Student: One glutamate on a helix of Conidiobolus coronatus thioredoxin is ringed by residues from all three CDR loops of this nanobody.

The thioredoxin target: MIHEVTSEKEFNQTLQENETVIYDFSAEWCGPCRYIEPVVMELSEAYTDVKVYKLDVDKVSSVAESQRIRAMPTLKLYKNGQPVHEVIGPDQKAIENLFHN

The starting binder: QVQLVESGGGVVQPGRSLRLSCAASGSTSSIARMGWYRQAPGKQRELVASISNLITYTNYADSVKGRFTISRDNSKNTMYLQMNSLKPEDTAVYYCYAVVWVAIKPGVYEKEEYWGQGTQVTVSS

Computed backbone of the complex, before any changes:
């Protein structure tokens, strides 16, 4: 199960506490977000050394702005608190590759 | 609703092979992952192998790596476990297992697990 982050404080904490993090930035109105969610669930269970979180860009707009989220879904890989890769849109193959880095 | 039926179990001599099958029926398009677990008498149920329907991923227990191969035939909604070089330690009831991710509201999923009835594999000395 993927934990939803609901505040900027929590967002910053997850990046401080975990070496490798993937964030799934989404919105409730985003149809493509719904399409890839089971894929992300499977990946999160397969790659247990990667901590996967999700964030609703409408609920935590400050983080969406600071992280420059311009389309949904956007998945971003963070290592040691720093963004290193991202995938914009529901491209499953690219999303799978994100978990391999 | 997913139903799983295992087949292919039996009694074999050490060093021989068996192929287990797991036929899925019902809402099979919703299955995200299938796998095999086994339980020997007096032991906890353990993962043997799993294969995702959604991503490119297979997983094997260390004890079966190189001997067992999991695969799927999407056209038949059937998963297979090829078990080569069988050992007495492989003796167990083998259970087919499936996972479905169920949306309980937008963006929130629960894992539903489905199990077969089990098929006995006995590797006789």
């Amino acid at each position: 199960m993927i934990h939803e982050v609901t505040s900027e404080k929590e967002f910053n904490q997850t990046l401080q506490e975990n070496e490798t993090v993937i964030y799934d930035f989404s919105a409730e109105w985003c149809g493509p977000c719904r399409y890839i969610e089971p894929v992300v669930m499977e990946l999160s269970e397969a790659y247990t050394d990667v901590k996967v979180y999700k964030l609703d860009v409408d609920k935590v707009s400050s983080v969406a702005e600071s992280q420059r989220i311009r389309a949904m879904p956007t998945l971003k890989l963070y290592k040691n608190g720093q963004p290193v890769h991202e995938v914009i849109g529901p491209d499953q193959k690219a999303i799978e590759n994100l978990f391999h880095n | 609703q997913v139903q799983l039926v295992e087949s292919g179990g039996g009694v074999v001599q050490p060093g021989r092979s068996l192929r287990l099958s797991c036929a899925a029926s019902g809402s099979t398009s919703s299955i995200a992952r299938m796998g095999w677990y086994r339980q020997a008498p007096g032991k906890q149920r353990e993962l043997v192998a799993s294969i995702s329907n959604l991503i490119t991923y297979t997983n094997y227990a260390d004890s079966v790596k190189g001997r067992f191969t999991i695969s799927r035939d999407n056209s038949k909604n059937t998963m297979y476990l090829q078990m080569n070089s069988l050992k007495p330690e492989d003796t167990a009831v083998y259970y087919c297992y499936a996972v479905v991710w169920v949306a309980i509201k937008p963006g929130v999923y629960e894992k539903e697990e489905y199990w077969g009835q089990g098929t006995q594999v006995t590797v006789s000395s």

Tutor: That is target E42, numbering each chain sequentially, without an antibody scheme. Nothing here is measured; structures and binding effects alike are a model's predictions. Every substitution is in the binder.

Student: K111 in CDR3 forms a salt bridge with target E45. How does K111R affect affinity?

Tutor: Predicted affinity decreases. Arginine keeps the bridge, so the contacts don't explain the loss.

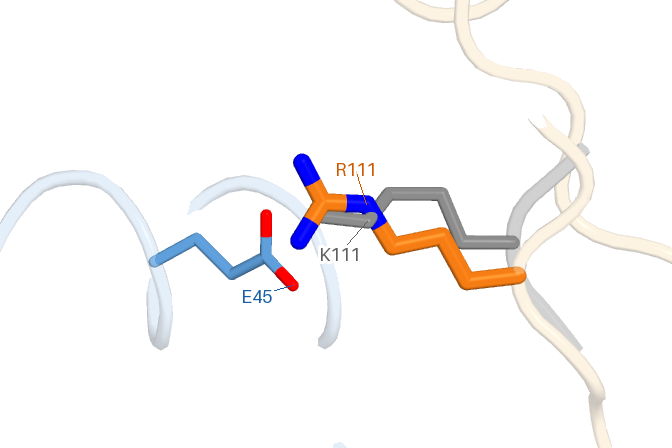
K111R beside target E45, with the old side chain gray, the new orange and the target blue. Each close-up shows one of several predicted models, with close polar atoms joined by dashes; the description keeps to bonds found in a majority of the models.

Student: T28 in CDR1 has no stable target contact. Is T28V an improvement or a regression?

Tutor: Neither; it is predicted to be on par. Valine makes no lasting contact either, although binder W101 and Y109 pick up contacts with target P38 and R34, respectively. Ties aren't carried forward.

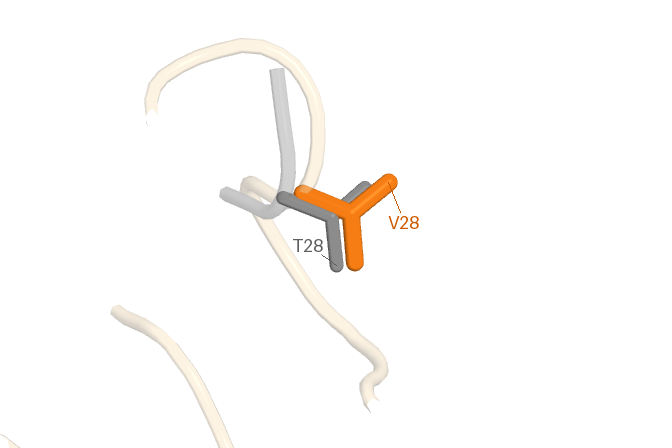
T28V, with no target residue near enough to draw.

Student: R33 pairs with target E42 and E45, L54 touches target P38, E42 and Q92, and Y109 meets target E37, P38 and M41. Would R33S, L54A and Y109D together strengthen binding?

Tutor: No, predicted binding weakens greatly, and no reliable pose emerges. Lost salt bridges, reduced packing and a new negative charge near glutamates could all contribute.

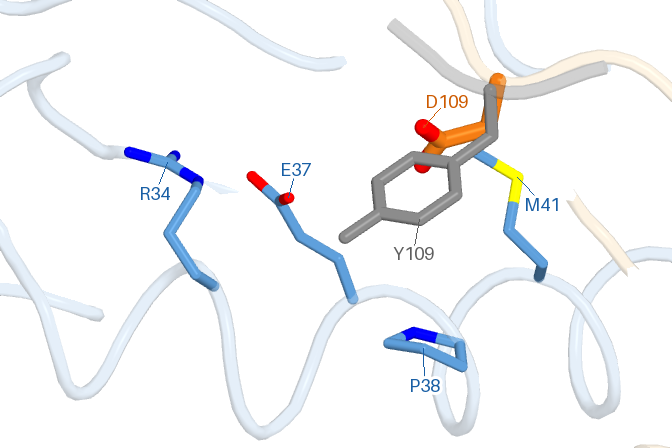
Y109D laid onto the earlier pose, with target R34, E37, P38 and M41.

Student: A32 in CDR1 rests against target E42. What is the net effect of A32S?

Tutor: A net loss in modelled binding. Serine still touches E42; perhaps its hydroxyl sheds water without gaining a hydrogen bond.

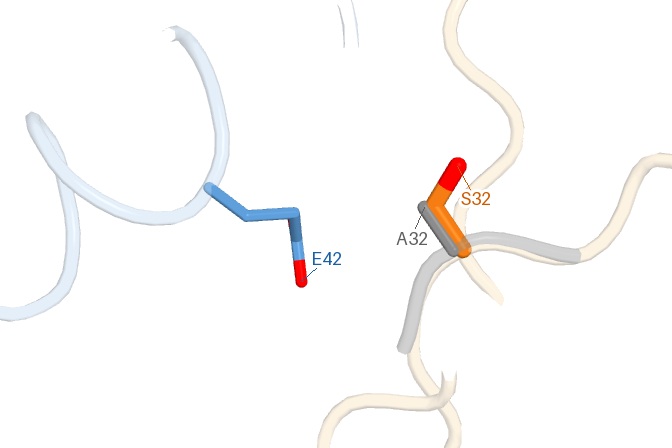
A32S beside target E42.

Student: I55 in CDR2 nestles against target V39, E42, L43 and E96. What does I55Y do to affinity?

Tutor: Nothing discernible is predicted. The binder docks differently, however, with tyrosine hydrogen-bonding to target E28 and touching target D58. The ring may not fit the original spot.

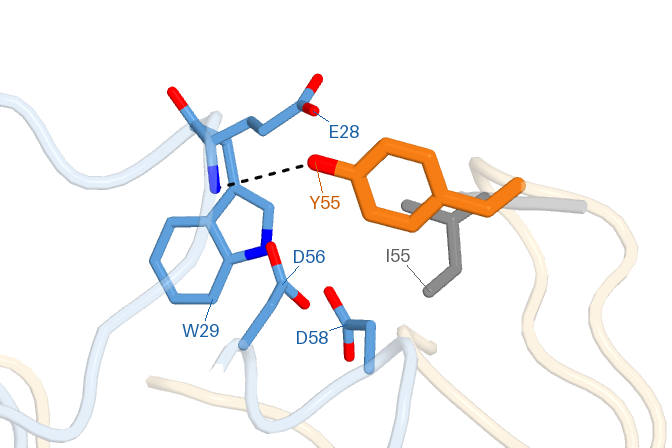
I55Y, with the old binder laid onto the new pose, near target E28, W29, D56 and D58.

Student: In CDR3, W101 touches target M41, E42 and E45, and G107's backbone hydrogen-bonds to target K54. Is combining I55R, W101T and G107D an improvement or a regression?

Tutor: A large predicted regression, with no trustworthy pose. Removing two hydrophobic side chains and a flexible glycine may be responsible, but their effects can't be separated.

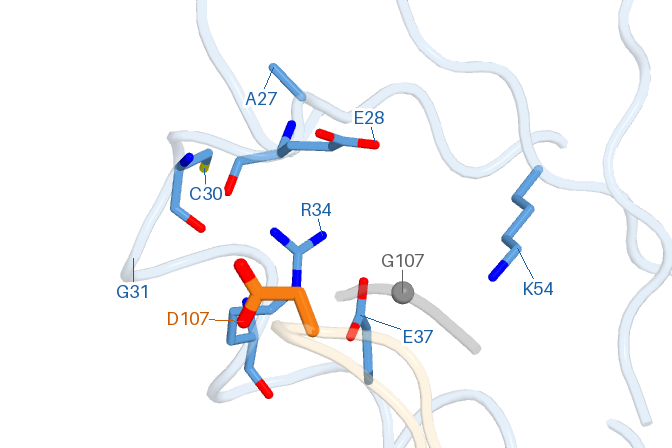
G107D laid onto the earlier pose, with nearby target residues including R34, E37 and K54.

Student: T56 grazes target E96, and P106 grazes target E28 and R34. Would T56S and P106L, together with I55M, strengthen binding?

Tutor: No, predicted binding stays about the same. The pose changes: methionine just brushes target E28, and the other two have no stable partner. These contacts don't explain the tie.

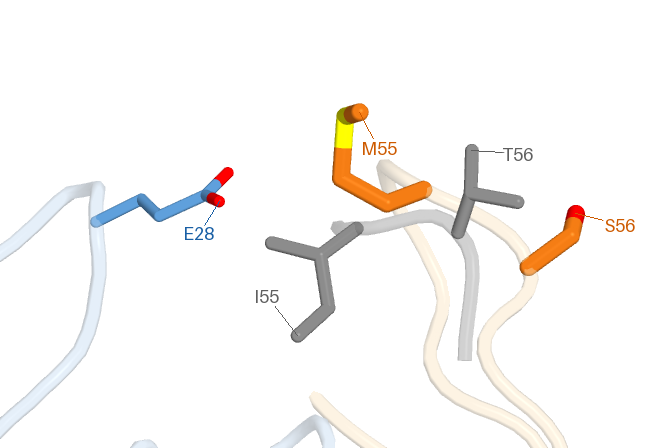
I55M and T56S near target E28, with the old binder laid onto the new pose.

Student: What is the net effect of T56D alone, at that glancing contact with target E96?

Tutor: No net effect is predicted. Aspartate also only skims E96, probably too peripherally for the like charges to matter.

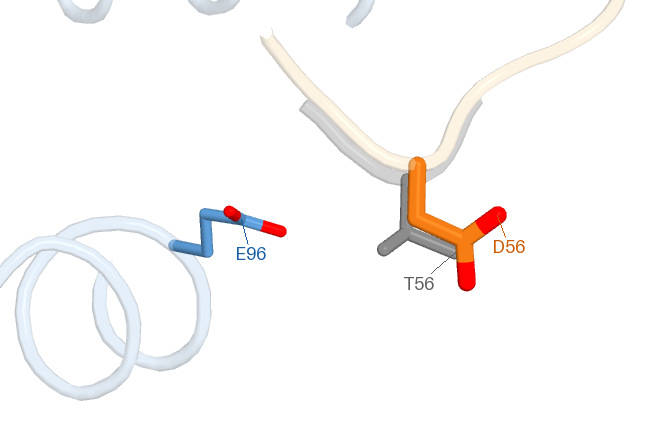
T56D beside target E96.

Student: Y57 in CDR2 leans on target A46. How does affinity respond to Y57F with R33F and P106I, which replace the salt-bridging arginine and the lightly touching proline?

Tutor: Computed affinity falls sharply, leaving no dependable pose. Losing the arginine's bridges is a plausible cause, though not isolated. The start remains the best design so far.

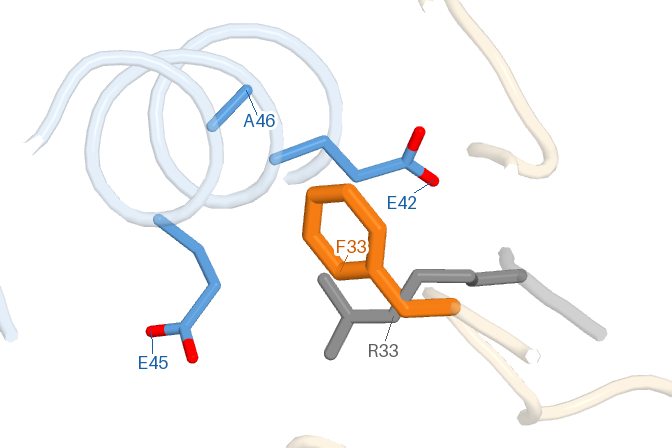
R33F with target E42, E45 and A46.

Student: Y57H and P106Y alter those same contacts, while E112Y replaces a CDR3 residue with no steady partner. Together, an improvement or a regression?

Tutor: A predicted improvement, and all three are carried forward. H57 still meets target A46, and Y112 stays unengaged. Y106 lies against target A27, E28, R34 and D56, hydrogen-bonding to D56 and the backbone of E28, while binder Y109 loses target P38. The new patch may explain the gain, but this step alone can't assign credit.

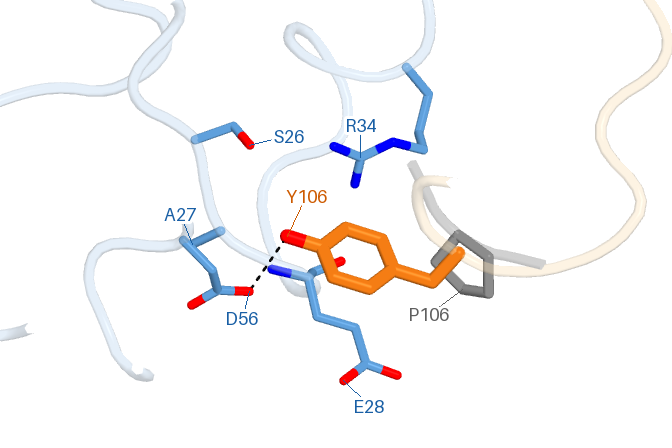
P106Y with target S26, A27, E28, R34 and D56.

Student: N53 in CDR2 makes no persistent target contact. Would adding N53L strengthen binding?

Tutor: Yes, binding is predicted to strengthen, making this the best design so far. Leucine has no steady contact either, but binder I55 gains packing against target V39, while W101 loses packing against target E42. The benefit may be indirect, through loop shape.

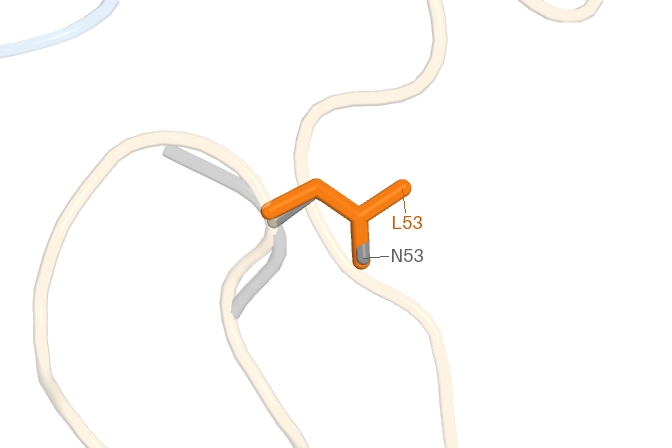
N53L, with no target residue near enough to draw.

Student: S52 hydrogen-bonds to target E42, Y109 to target E37, and Y106 to target E28 and D56. What is the net effect of S52D, Y106R and Y109G?

Tutor: A large predicted loss, without a credible pose. Two packed rings disappear and an acid lands beside target E42; any of these might hurt.

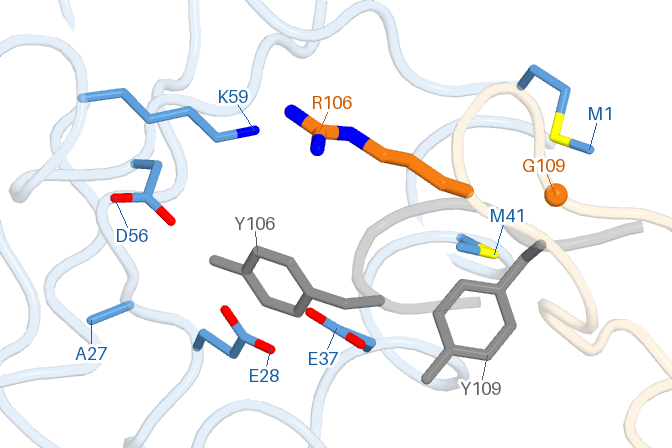
Y106R and Y109G laid onto the earlier pose, with target residues including E28, E37, M41 and D56.

Student: H57 touches target A46, while I104 and K105 in CDR3 lack stable contacts. How do H57Y, I104R and K105R affect affinity?

Tutor: Modelled affinity decreases. The restored tyrosine still meets A46 and neither arginine finds a partner, so the contacts leave this unexplained.

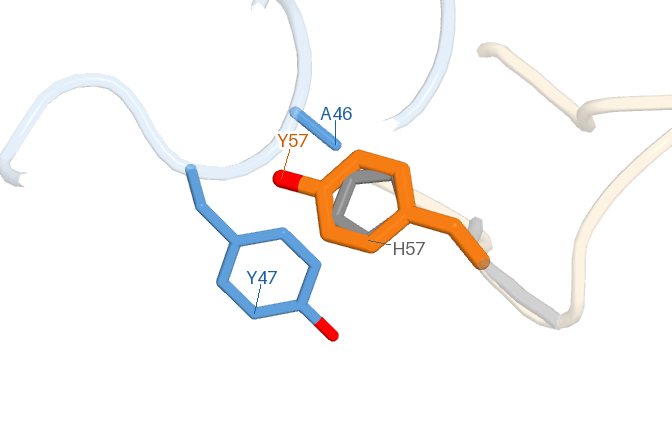
H57Y with target A46 and Y47.

Student: Is S52P, replacing the CDR2 serine bonded to target E42, an improvement or a regression?

Tutor: A large regression in predicted binding. Proline hardly reaches E42. Binder L54 loses its packing with E42, and I55 with target V39, although binder T56 and W101 gain contacts. Proline cannot donate the hydrogen bond and probably distorts the loop.

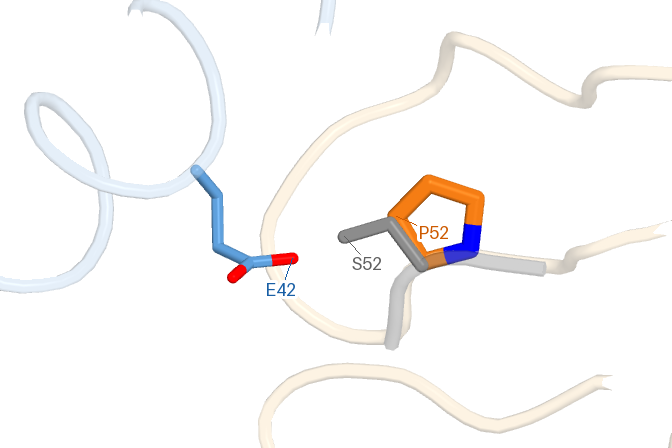
S52P beside target E42.

Student: Y106 spans target A27, E28, R34 and D56. Would Y106L strengthen binding?

Tutor: No, it is expected to weaken. Leucine keeps only target E28 and R34 and loses both hydrogen bonds, though binder Y109 regains target P38. This single substitution suggests that tyrosine's reach and hydrogen bonding matter here.

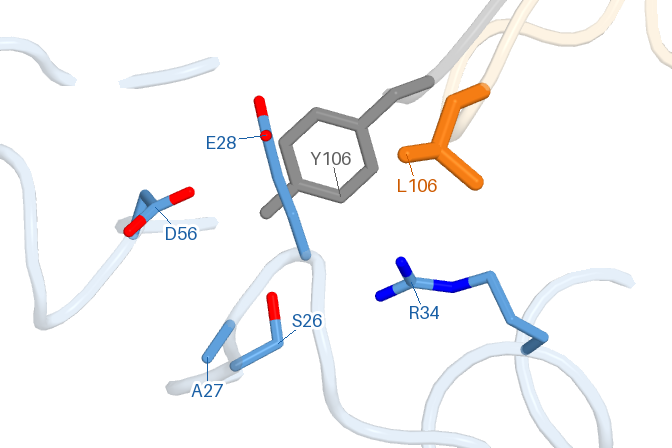
Y106L with target S26, A27, E28, R34 and D56.

Student: I55 sits against target V39, E42, L43 and E96, H57 against target A46, and W101 against target M41 and E45 while hydrogen-bonding to E42. What is the net effect of I55S, H57F and W101N?

Tutor: A heavy predicted loss, with no convincing pose. Smaller polar residues at 55 and 101 probably leave the helix's nonpolar surface uncovered, but no single substitution can be blamed.

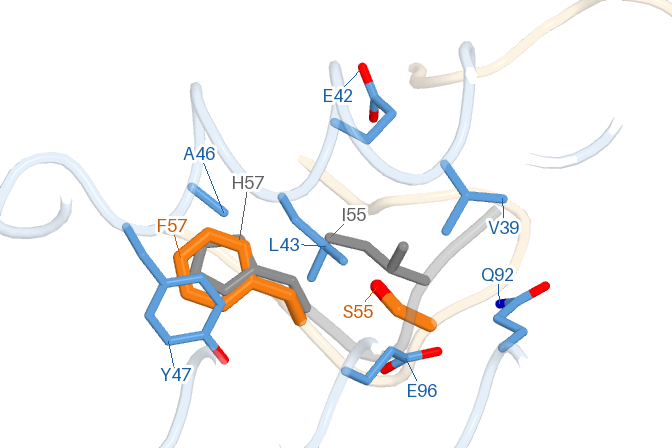
I55S and H57F laid onto the earlier pose, with target residues including V39, E42, L43 and A46.

Student: Which design comes out best overall?

Tutor: The one carrying N53L, Y57H, P106Y and E112Y. It is predicted to bind far better than the start, with moderate confidence in its interface.

Its sequence: QVQLVESGGGVVQPGRSLRLSCAASGSTSSIARMGWYRQAPGKQRELVASISLLITHTNYADSVKGRFTISRDNSKNTMYLQMNSLKPEDTAVYYCYAVVWVAIKYGVYEKYEYWGQGTQVTVSS

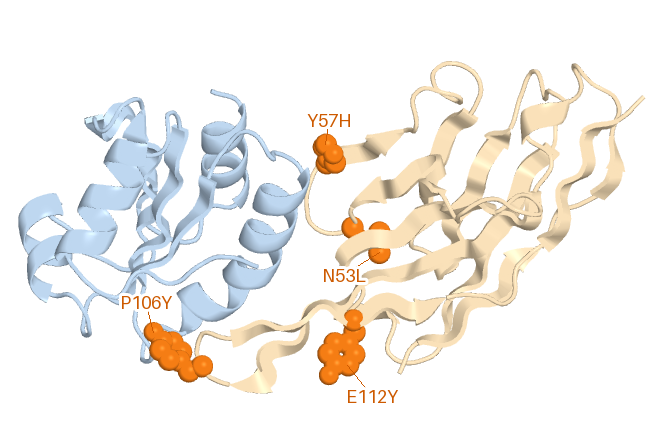
The final complex, target pale blue and binder pale orange, with substituted side chains as orange spheres.

Student: So what does this target want from a binder?

Tutor: The predictions favor meeting its acidic helix with positive charges and hydrogen-bond donors: binder R33 for target E42 and E45, K111 for E45, S52 and W101 for E42, and Y109 for E37. Binder L54, I55, W101 and Y109 supply hydrophobic cover, although the support for most of these comes from combined substitutions. The predictions also favor tyrosine at binder position 106, reaching target E28 and D56, and leucine at 53, apparently acting indirectly.

They disfavor proline at binder position 52, stripping several large contact residues at once, and even the mild-looking A32S and K111R, which keep their contacts yet fare worse.